# Tuning a minibinder against a glutaredoxin domain

The target was a glutaredoxin domain-containing protein from the CS clade.

Target sequence: MALRCNMRPVSAATTSRRSAIAVTKPASVSRNFAVRVSASAGPVNGMSPELKKSIDDLIATNKIVVFMKGTRQFPMCGFSNTVVQILNVMEVPYQTVNILEDDAVRSGMKEYSQWPTFPQVYINGEFFGGCDIMIEAYQSGELKEQLEIALNS

Starting minibinder, 76 residues: SKEELIAQLRRMKLMVLALIKRANQFIEEYEKEGSVNEKKFLAHLRNSQRVFRFIGRYFEENKEYITKEDIEEVLQ

Structure prediction before any mutation:
Amino acid sequence: MALRCNMRPVSAATTSRRSAIAVTKPASVSRNFAVRVSASAGPVNGMSPELKKSIDDLIATNKIVVFMKGTRQFPMCGFSNTVVQILNVMEVPYQTVNILEDDAVRSGMKEYSQWPTFPQVYINGEFFGGCDIMIEAYQSGELKEQLEIALNS
Amino acid sequence: SKEELIAQLRRMKLMVLALIKRANQFIEEYEKEGSVNEKKFLAHLRNSQRVFRFIGRYFEENKEYITKEDIEEVLQ
């Protein structure tokens, strides 16, 4: 089954004048993570200090974060869609970041997580895995346990 | 299909390579600083466990369809 991408219109990600990613979008739809990452097109090995801090803060302050292709309403890749569907079935709150809107985030997250593909799921401040790992953990019951720990901590 | 099988084997190869790359970073950190960030190292170990559990289950569930030639193609 080739469930790689979904061709859907993308809702605009909210952005602001800050150089931070979508997490720091004070009521604007400007280039979210990216807008201000034009100023953070920084160090060669992936991520400007400002962008890294924004990612650190996002992951630390949200129990579940998914870096994905598209938005939760309109995933643009079958792998990203599968992760969203799993999380929706489990009825847990989660944040998403659309890496298609920002090349600096897309390339930087590969270094940050040391993981070559998307989606990338973070649970309780820790990289958990991508689509295949989410499916396995969902089927084995590990995901339920980890989400319960994260949400009750 | 055979194309989907090969694609999955290639994704699993990428997962293992990522684990090795990350392990090497911990070795470099230890050599330079005399210690490693324990929280990050334990997270890496947990991620590694999830990856190998997935790979093991995939092979067990698909062993009738995976040929030696498939493995050789992916590993070259």

The site on the target combined hydrophobic side chains, including W115 in a loop, F127 and F128 on a strand and I133 in a helix, with the acidic E111, E126, D132, E136 and E142. The binder met this surface with two helices.

Every statement about binding here comes from a computed assessment of a modelled structure, and nothing was measured. A script chose the mutations, building each candidate from the running best.

## 1. M15L and Q25E

On the binder's first helix, M15 rested against target W115 and D132, while Q25 touched target Q114. With M15L and Q25E, the modelled complex seemed far more loosely bound.

L15 kept W115 but lost D132. E25 hydrogen-bonded to Q114 but brought a negative charge near target E111. Either the lost packing or the repulsion could have been responsible.

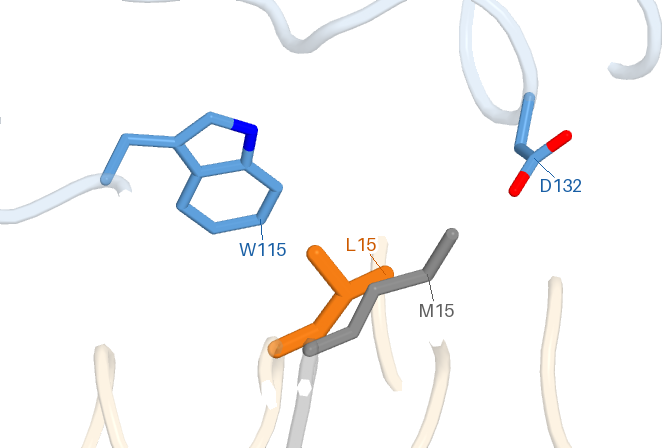
M15L beside target W115 and D132, with the old side chain in gray, the new one in orange and target residues in blue. Only one of the repeated predictions is pictured each time, with dashes for its possible hydrogen bonds; some don't hold up in repeat predictions, and the text doesn't count them.

## 2. N37D and E38I

Binder N37, in a loop, and E38, on the second helix, had no lasting contact with the target. Relative to the running best, N37D and E38I made a better predicted binder, and both were carried forward.

Neither new residue engaged the target, so direct contacts did not explain the gain.

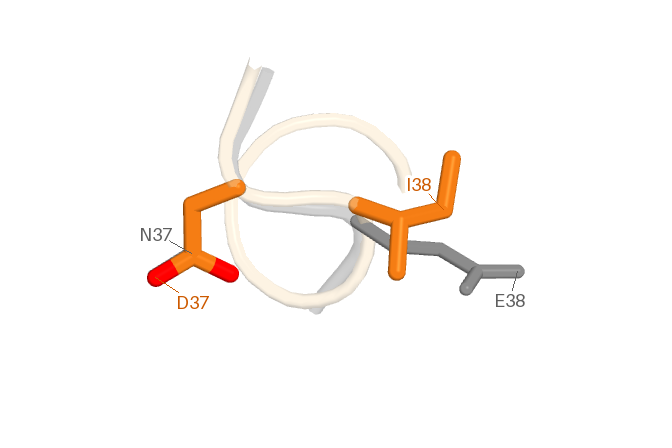
N37D and E38I, with no target residue near enough to draw.

## 3. R11N and Q25E

On the first helix, binder R11 lay against target F79 and formed a salt bridge with target D132. Binder Q25 hydrogen-bonded to target Q114. Incorporating R11N and Q25E was predicted to reduce affinity sharply.

The binder could not be placed reliably. Removing a positive charge while adding a negative one probably suited this acidic site poorly.

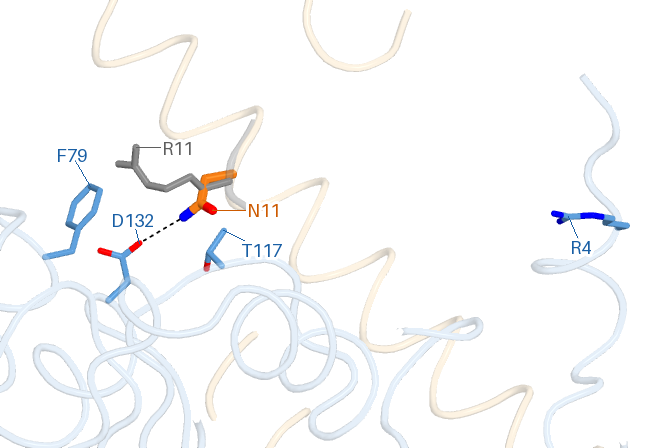
R11N with target R4, F79, T117 and D132.

## 4. A18D

The small A18, on the binder's first helix, sat against target W115. The computed effect of A18D on binding was a large reduction.

No dependable binding arrangement emerged. Aspartate is costly to strip of water, and likely fitted badly where a methyl group had met an aromatic ring.

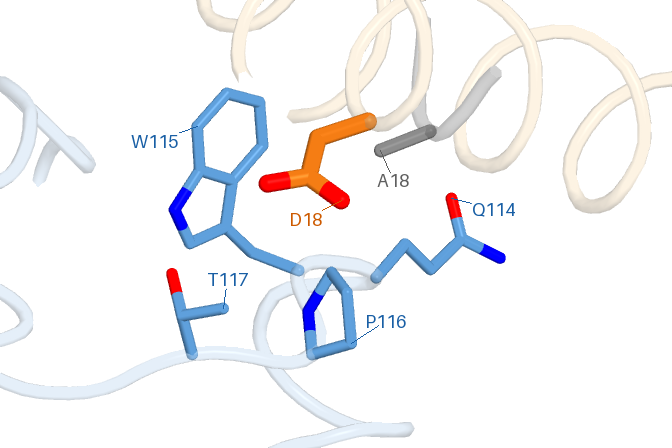
A18D with target Q114, W115, P116 and T117.

## 5. K63Y

Binder K63, on the second helix, had no regular partner on the target. When introduced, K63Y had essentially no effect on predicted binding and was not kept.

The tyrosine found no partner either. Elsewhere, binder R50 stopped packing against target E142, apparently at little cost.

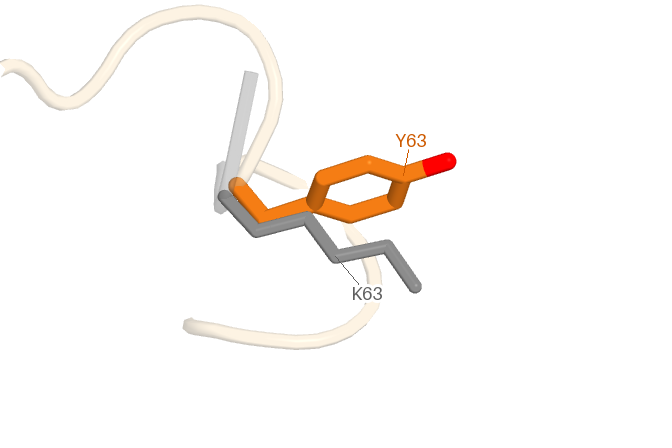
K63Y, with no target residue close enough to show.

## 6. Q25E and V51I

Binder Q25 hydrogen-bonded to target Q114, and V51, on the second helix, touched target W115. With Q25E and V51I in place, predicted affinity worsened greatly.

The binder's placement became uncertain. Glutamate may have been repelled by target E111, or isoleucine may have crowded W115; the pairing could not separate these possibilities.

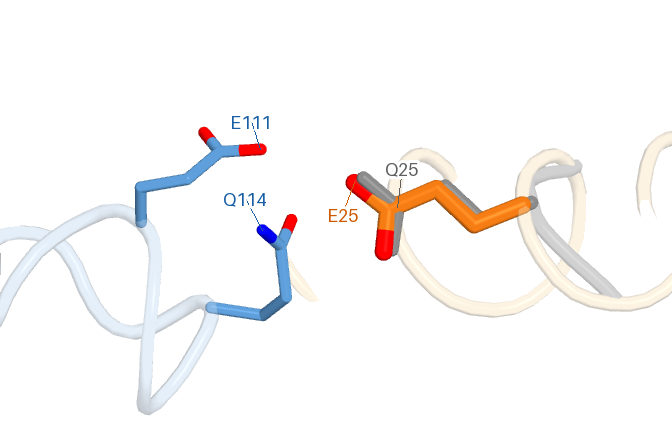
Q25E laid onto the earlier design's pose, near target E111 and Q114.

## 7. R11Y

This candidate changed only binder R11, the partner of target F79 and D132. With R11Y, the modelled complex seemed much more loosely bound.

There was no trustworthy pose to inspect. Tyrosine can pack against an aromatic ring but cannot form a salt bridge, suggesting that arginine's charge mattered.

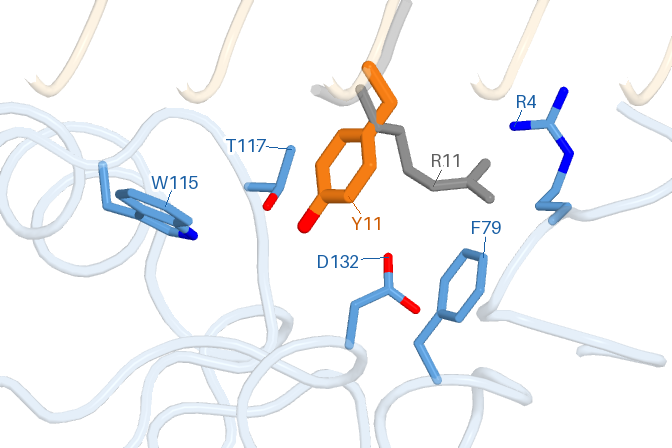
R11Y among target R4, F79, W115, T117 and D132.

## 8. K40E

K40, on the binder's second helix, made no persistent target contact. Relative to the running best, K40E produced a better predicted binder and was retained.

E40 also stayed out of contact, although binder A18 gained packing against target P116. The benefit may have been indirect, since the contacts offered no clear reason to favor glutamate here.

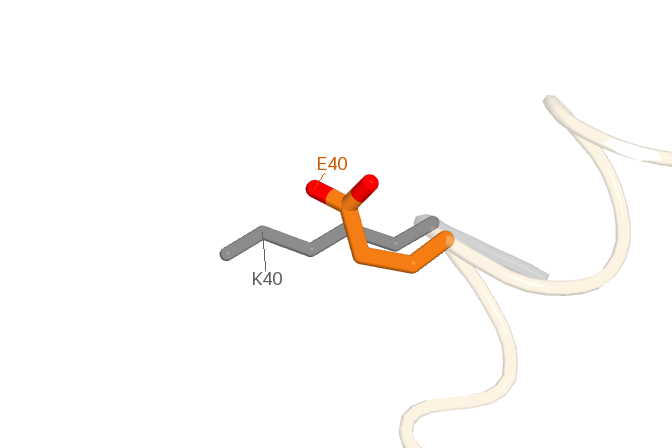
K40E, with no target residue within drawing range.

## 9. F54Y

Binder F54, on the second helix, lay across target D132, I133 and E136. Incorporating F54Y was expected to leave affinity about the same, so phenylalanine stayed.

Tyrosine touched the same residues. The shared ring probably did the work, with little contribution from the added hydroxyl.

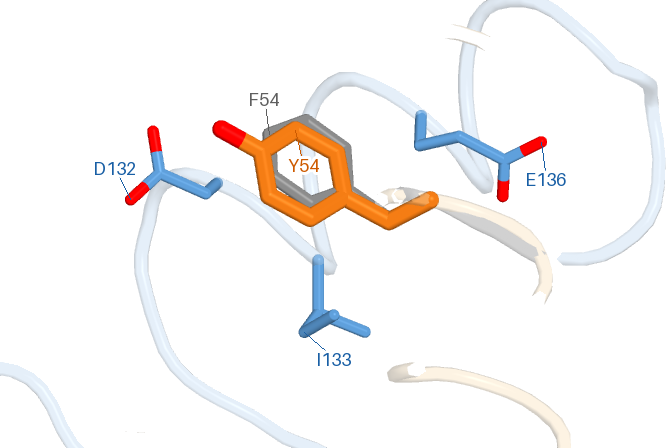
F54Y with target D132, I133 and E136, the old binder laid onto the new pose.

## 10. R11M

Binder R11 still touched target F79 and paired with target D132. Judged against the running best, the predicted effect of R11M was a large reduction in binding.

Methionine lost both partners and met target T117 instead. The pose shifted, with binder K21 gaining a salt bridge to target E111 and binder A18 leaving target P116. Like tyrosine, a flexible but neutral side chain seemed unable to replace arginine.

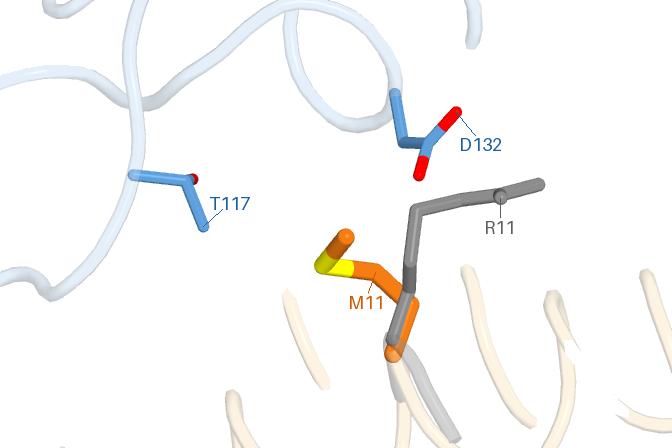
R11M with target T117 and D132, the old binder laid onto the new pose.

## 11. R53Y and F54R

On the second helix, binder R53 touched target E136 and formed a salt bridge with target E142. Neighboring F54 covered target D132, I133 and E136. When introduced together, R53Y and F54R severely impaired predicted binding.

No convincing complex formed in the model. The pair preserved net charge but removed a salt-bridging residue and put a charge where a ring had covered I133, so charge placement probably mattered.

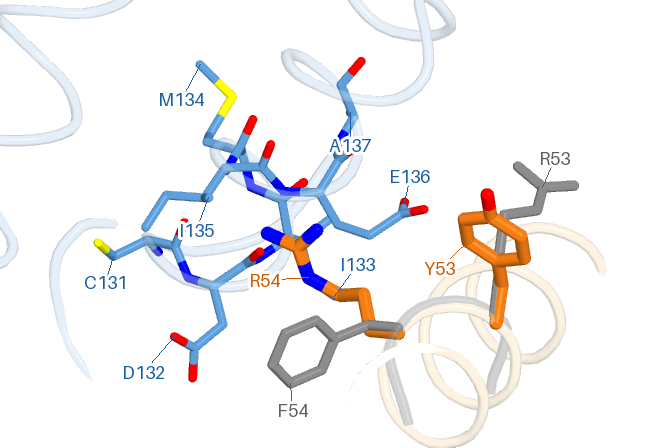
R53Y and F54R laid onto the earlier design's pose, near target residues including D132, I133 and E136.

## 12. R22Q and R50H

Binder R22, on the first helix, touched target Q114. R50, on the second, formed salt bridges with target E126 and E142, hydrogen-bonded to the backbone of target F127 and F128, and packed against F128, I133 and E142. After R22Q and R50H, computed affinity was far worse.

The binding geometry was unresolved. Histidine, shorter and mostly neutral, was unlikely to reproduce arginine's network, though R22Q may also have contributed.

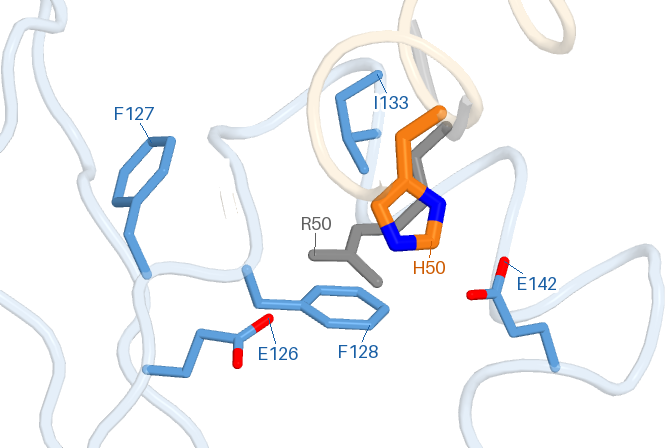
R50H laid onto the earlier design's pose, with target E126, F127, F128, I133 and E142.

## 13. L19F and R46M

Binder L19, on the first helix, only grazed target W115, while R46, on the second, formed a salt bridge with target E126. With L19F and R46M, the predicted complex seemed far more loosely bound.

The new contacts could not be read with confidence. Losing the charge pair was one plausible cause, and extra bulk beside W115 another.

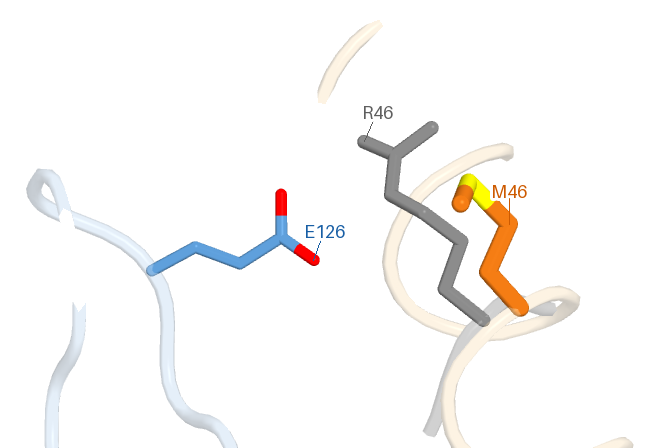
R46M laid onto the earlier design's pose, beside target E126.

## 14. Q8E and R11W

On the first helix, binder Q8 hydrogen-bonded to target D132, and R11 engaged both D132 and target F79. Relative to the running best, Q8E and R11W made a much poorer predicted binder.

No reliable pose resulted. Tryptophan lacked arginine's charge, like the earlier replacements at this position, and glutamate may have added repulsion near D132.

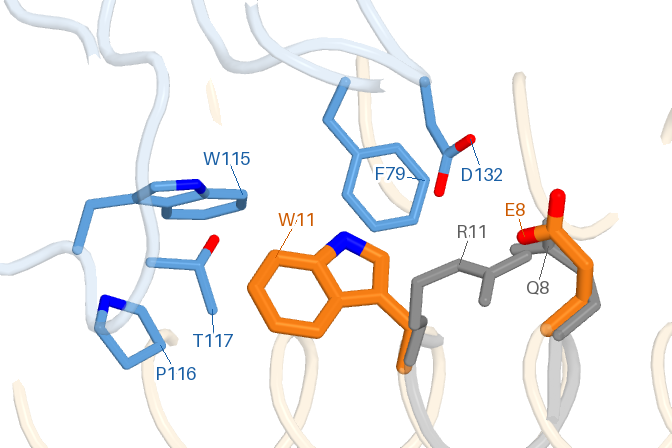
Q8E and R11W laid onto the earlier design's pose, with target F79, W115, P116, T117 and D132.

## 15. Q8N and N47L

Binder Q8 hydrogen-bonded to target D132, while N47, on the second helix, touched target F127. Incorporating Q8N and N47L was predicted to boost affinity, and both joined the running best.

The shorter N8 lost steady contact, but L47 reached target W115 as well as F127. As the pose shifted, binder V51 gained target I133, and binder A18 left target W115 and P116. Better hydrophobic packing around leucine was a plausible explanation, although neither mutation was tested alone.

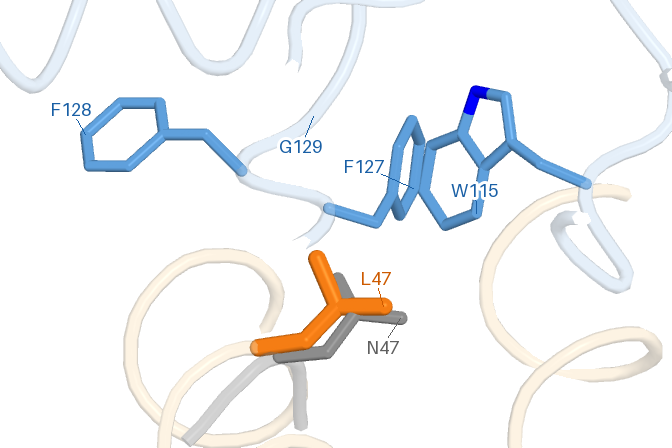
N47L with target W115, F127, F128 and G129.

## 16. L47F

Binder L47 now nestled against target W115 and F127. The effect of L47F on modelled binding was a large reduction.

Phenylalanine kept those contacts and added target F128 and G129, but the pose moved. Binder A18 regained W115, while binder V51 lost it and binder R11 lost target F79. The larger ring seemingly gained its own contacts at the expense of the overall fit.

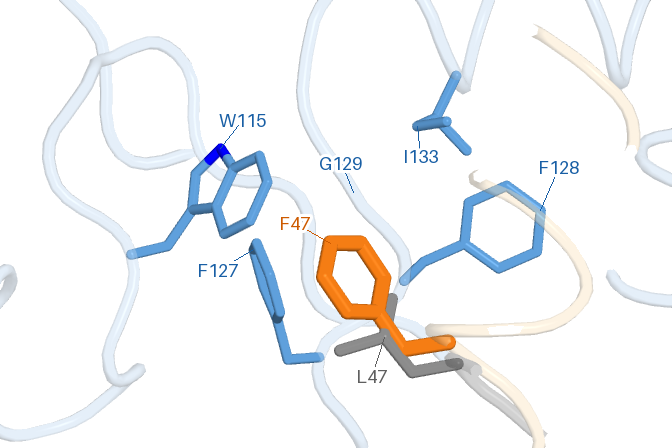
L47F with target W115, F127, F128, G129 and I133.

## 17. R50N and V51E

Binder R50 held the target's strand backbone and E142, while V51 sat against target W115 and I133. Following R50N and V51E, expected affinity worsened steeply.

The model gave no credible placement. Asparagine lacked arginine's reach and charge, and glutamate introduced an acid at a hydrophobic contact. Either could have disrupted the interface.

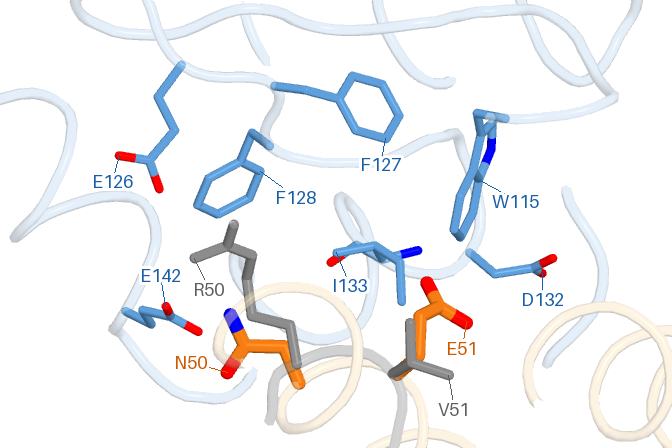
R50N and V51E laid onto the earlier design's pose, with target residues including W115, F127, F128, I133 and E142.

## 18. E4H and E61R

The binder's E4, on the first helix, formed a salt bridge with the target's R4. Binder E61, on the second, had no steady partner. When introduced together, E4H and E61R left predicted binding about unchanged and were not kept.

H4 lost contact, while R61 gained a salt bridge to target E136. In the shifted pose, binder R50 lost its bridge to target E142, and binder R53 stopped packing against E136. Gains and losses may have cancelled.

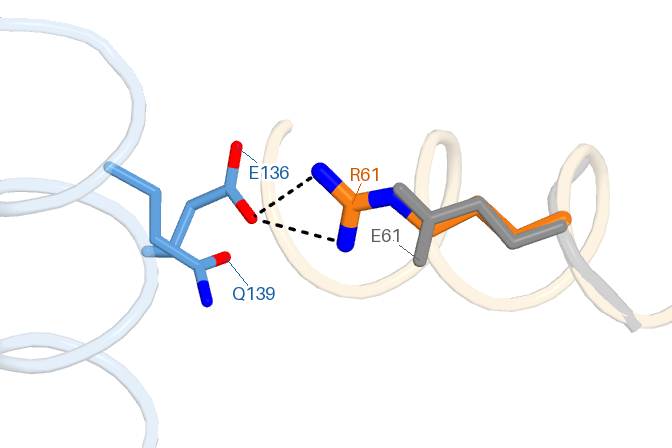
E61R with target E136 and Q139, the old binder laid onto the new pose.

## 19. N8H and V51S

Binder N8 had no lasting target contact, whereas V51 touched target W115 and I133. With N8H and V51S, the computed complex seemed much more loosely bound.

Its arrangement was uncertain. Small, polar serine probably covered the hydrophobic patch poorly, though an effect of histidine could not be excluded.

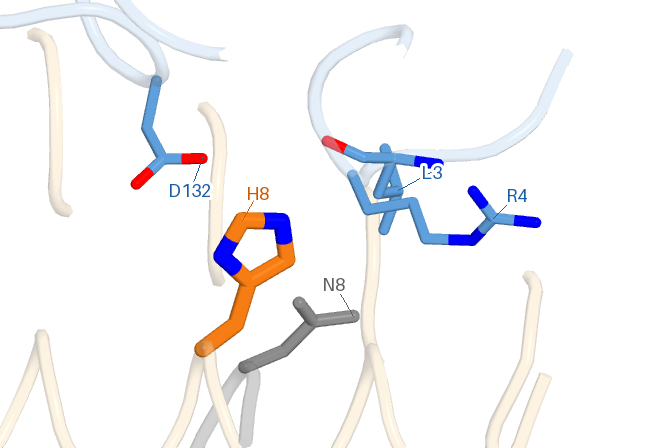
N8H laid onto the earlier design's pose, near target L3, R4 and D132.

## The final design

Candidate 15 was the overall best, carrying Q8N, N37D, E38I, K40E and N47L. Its predicted binding was far better than the starting design's, and its interface was modelled with confidence.

Final sequence: SKEELIANLRRMKLMVLALIKRANQFIEEYEKEGSVDIKEFLAHLRLSQRVFRFIGRYFEENKEYITKEDIEEVLQ

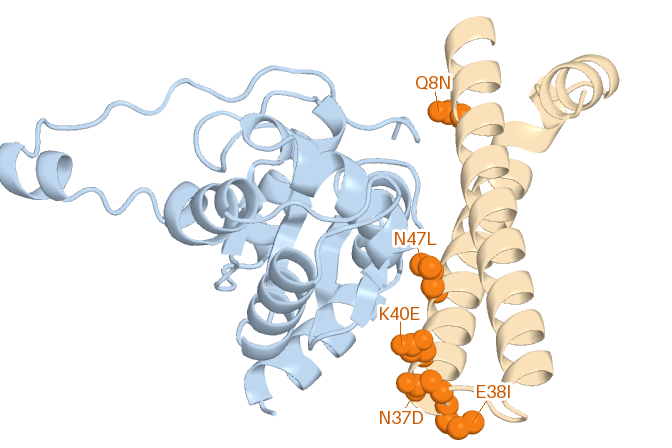
The final complex, with the target in pale blue, the binder in pale orange and side chains that differ from the start as orange spheres.

## What this target wants

The predictions favored a closely fitted hydrophobic center: binder M15, L47 and V51 around target W115, and an aromatic ring at binder position 54 over target I133. Phenylalanine and tyrosine served about equally at 54, but leucine far outperformed phenylalanine at 47.

Around that center, they favored arginines facing the target's acids: R11 to D132, R46 to E126, R50 and R53 to E142, and R57 to E136. Binder R50 also hydrogen-bonded to the target's strand backbone. The evidence was clearest for R11, since R46, R50 and R53 changed only alongside other residues and R57 was never varied. Positions outside the interface helped too, for reasons the contacts left unclear.

The predictions argued against neutral replacements for binder R11, an acid at 18 and a bulky ring at 47. On the less direct evidence of paired mutations, they also discouraged glutamate at 25, shortening R50 and replacing the compact, hydrophobic V51.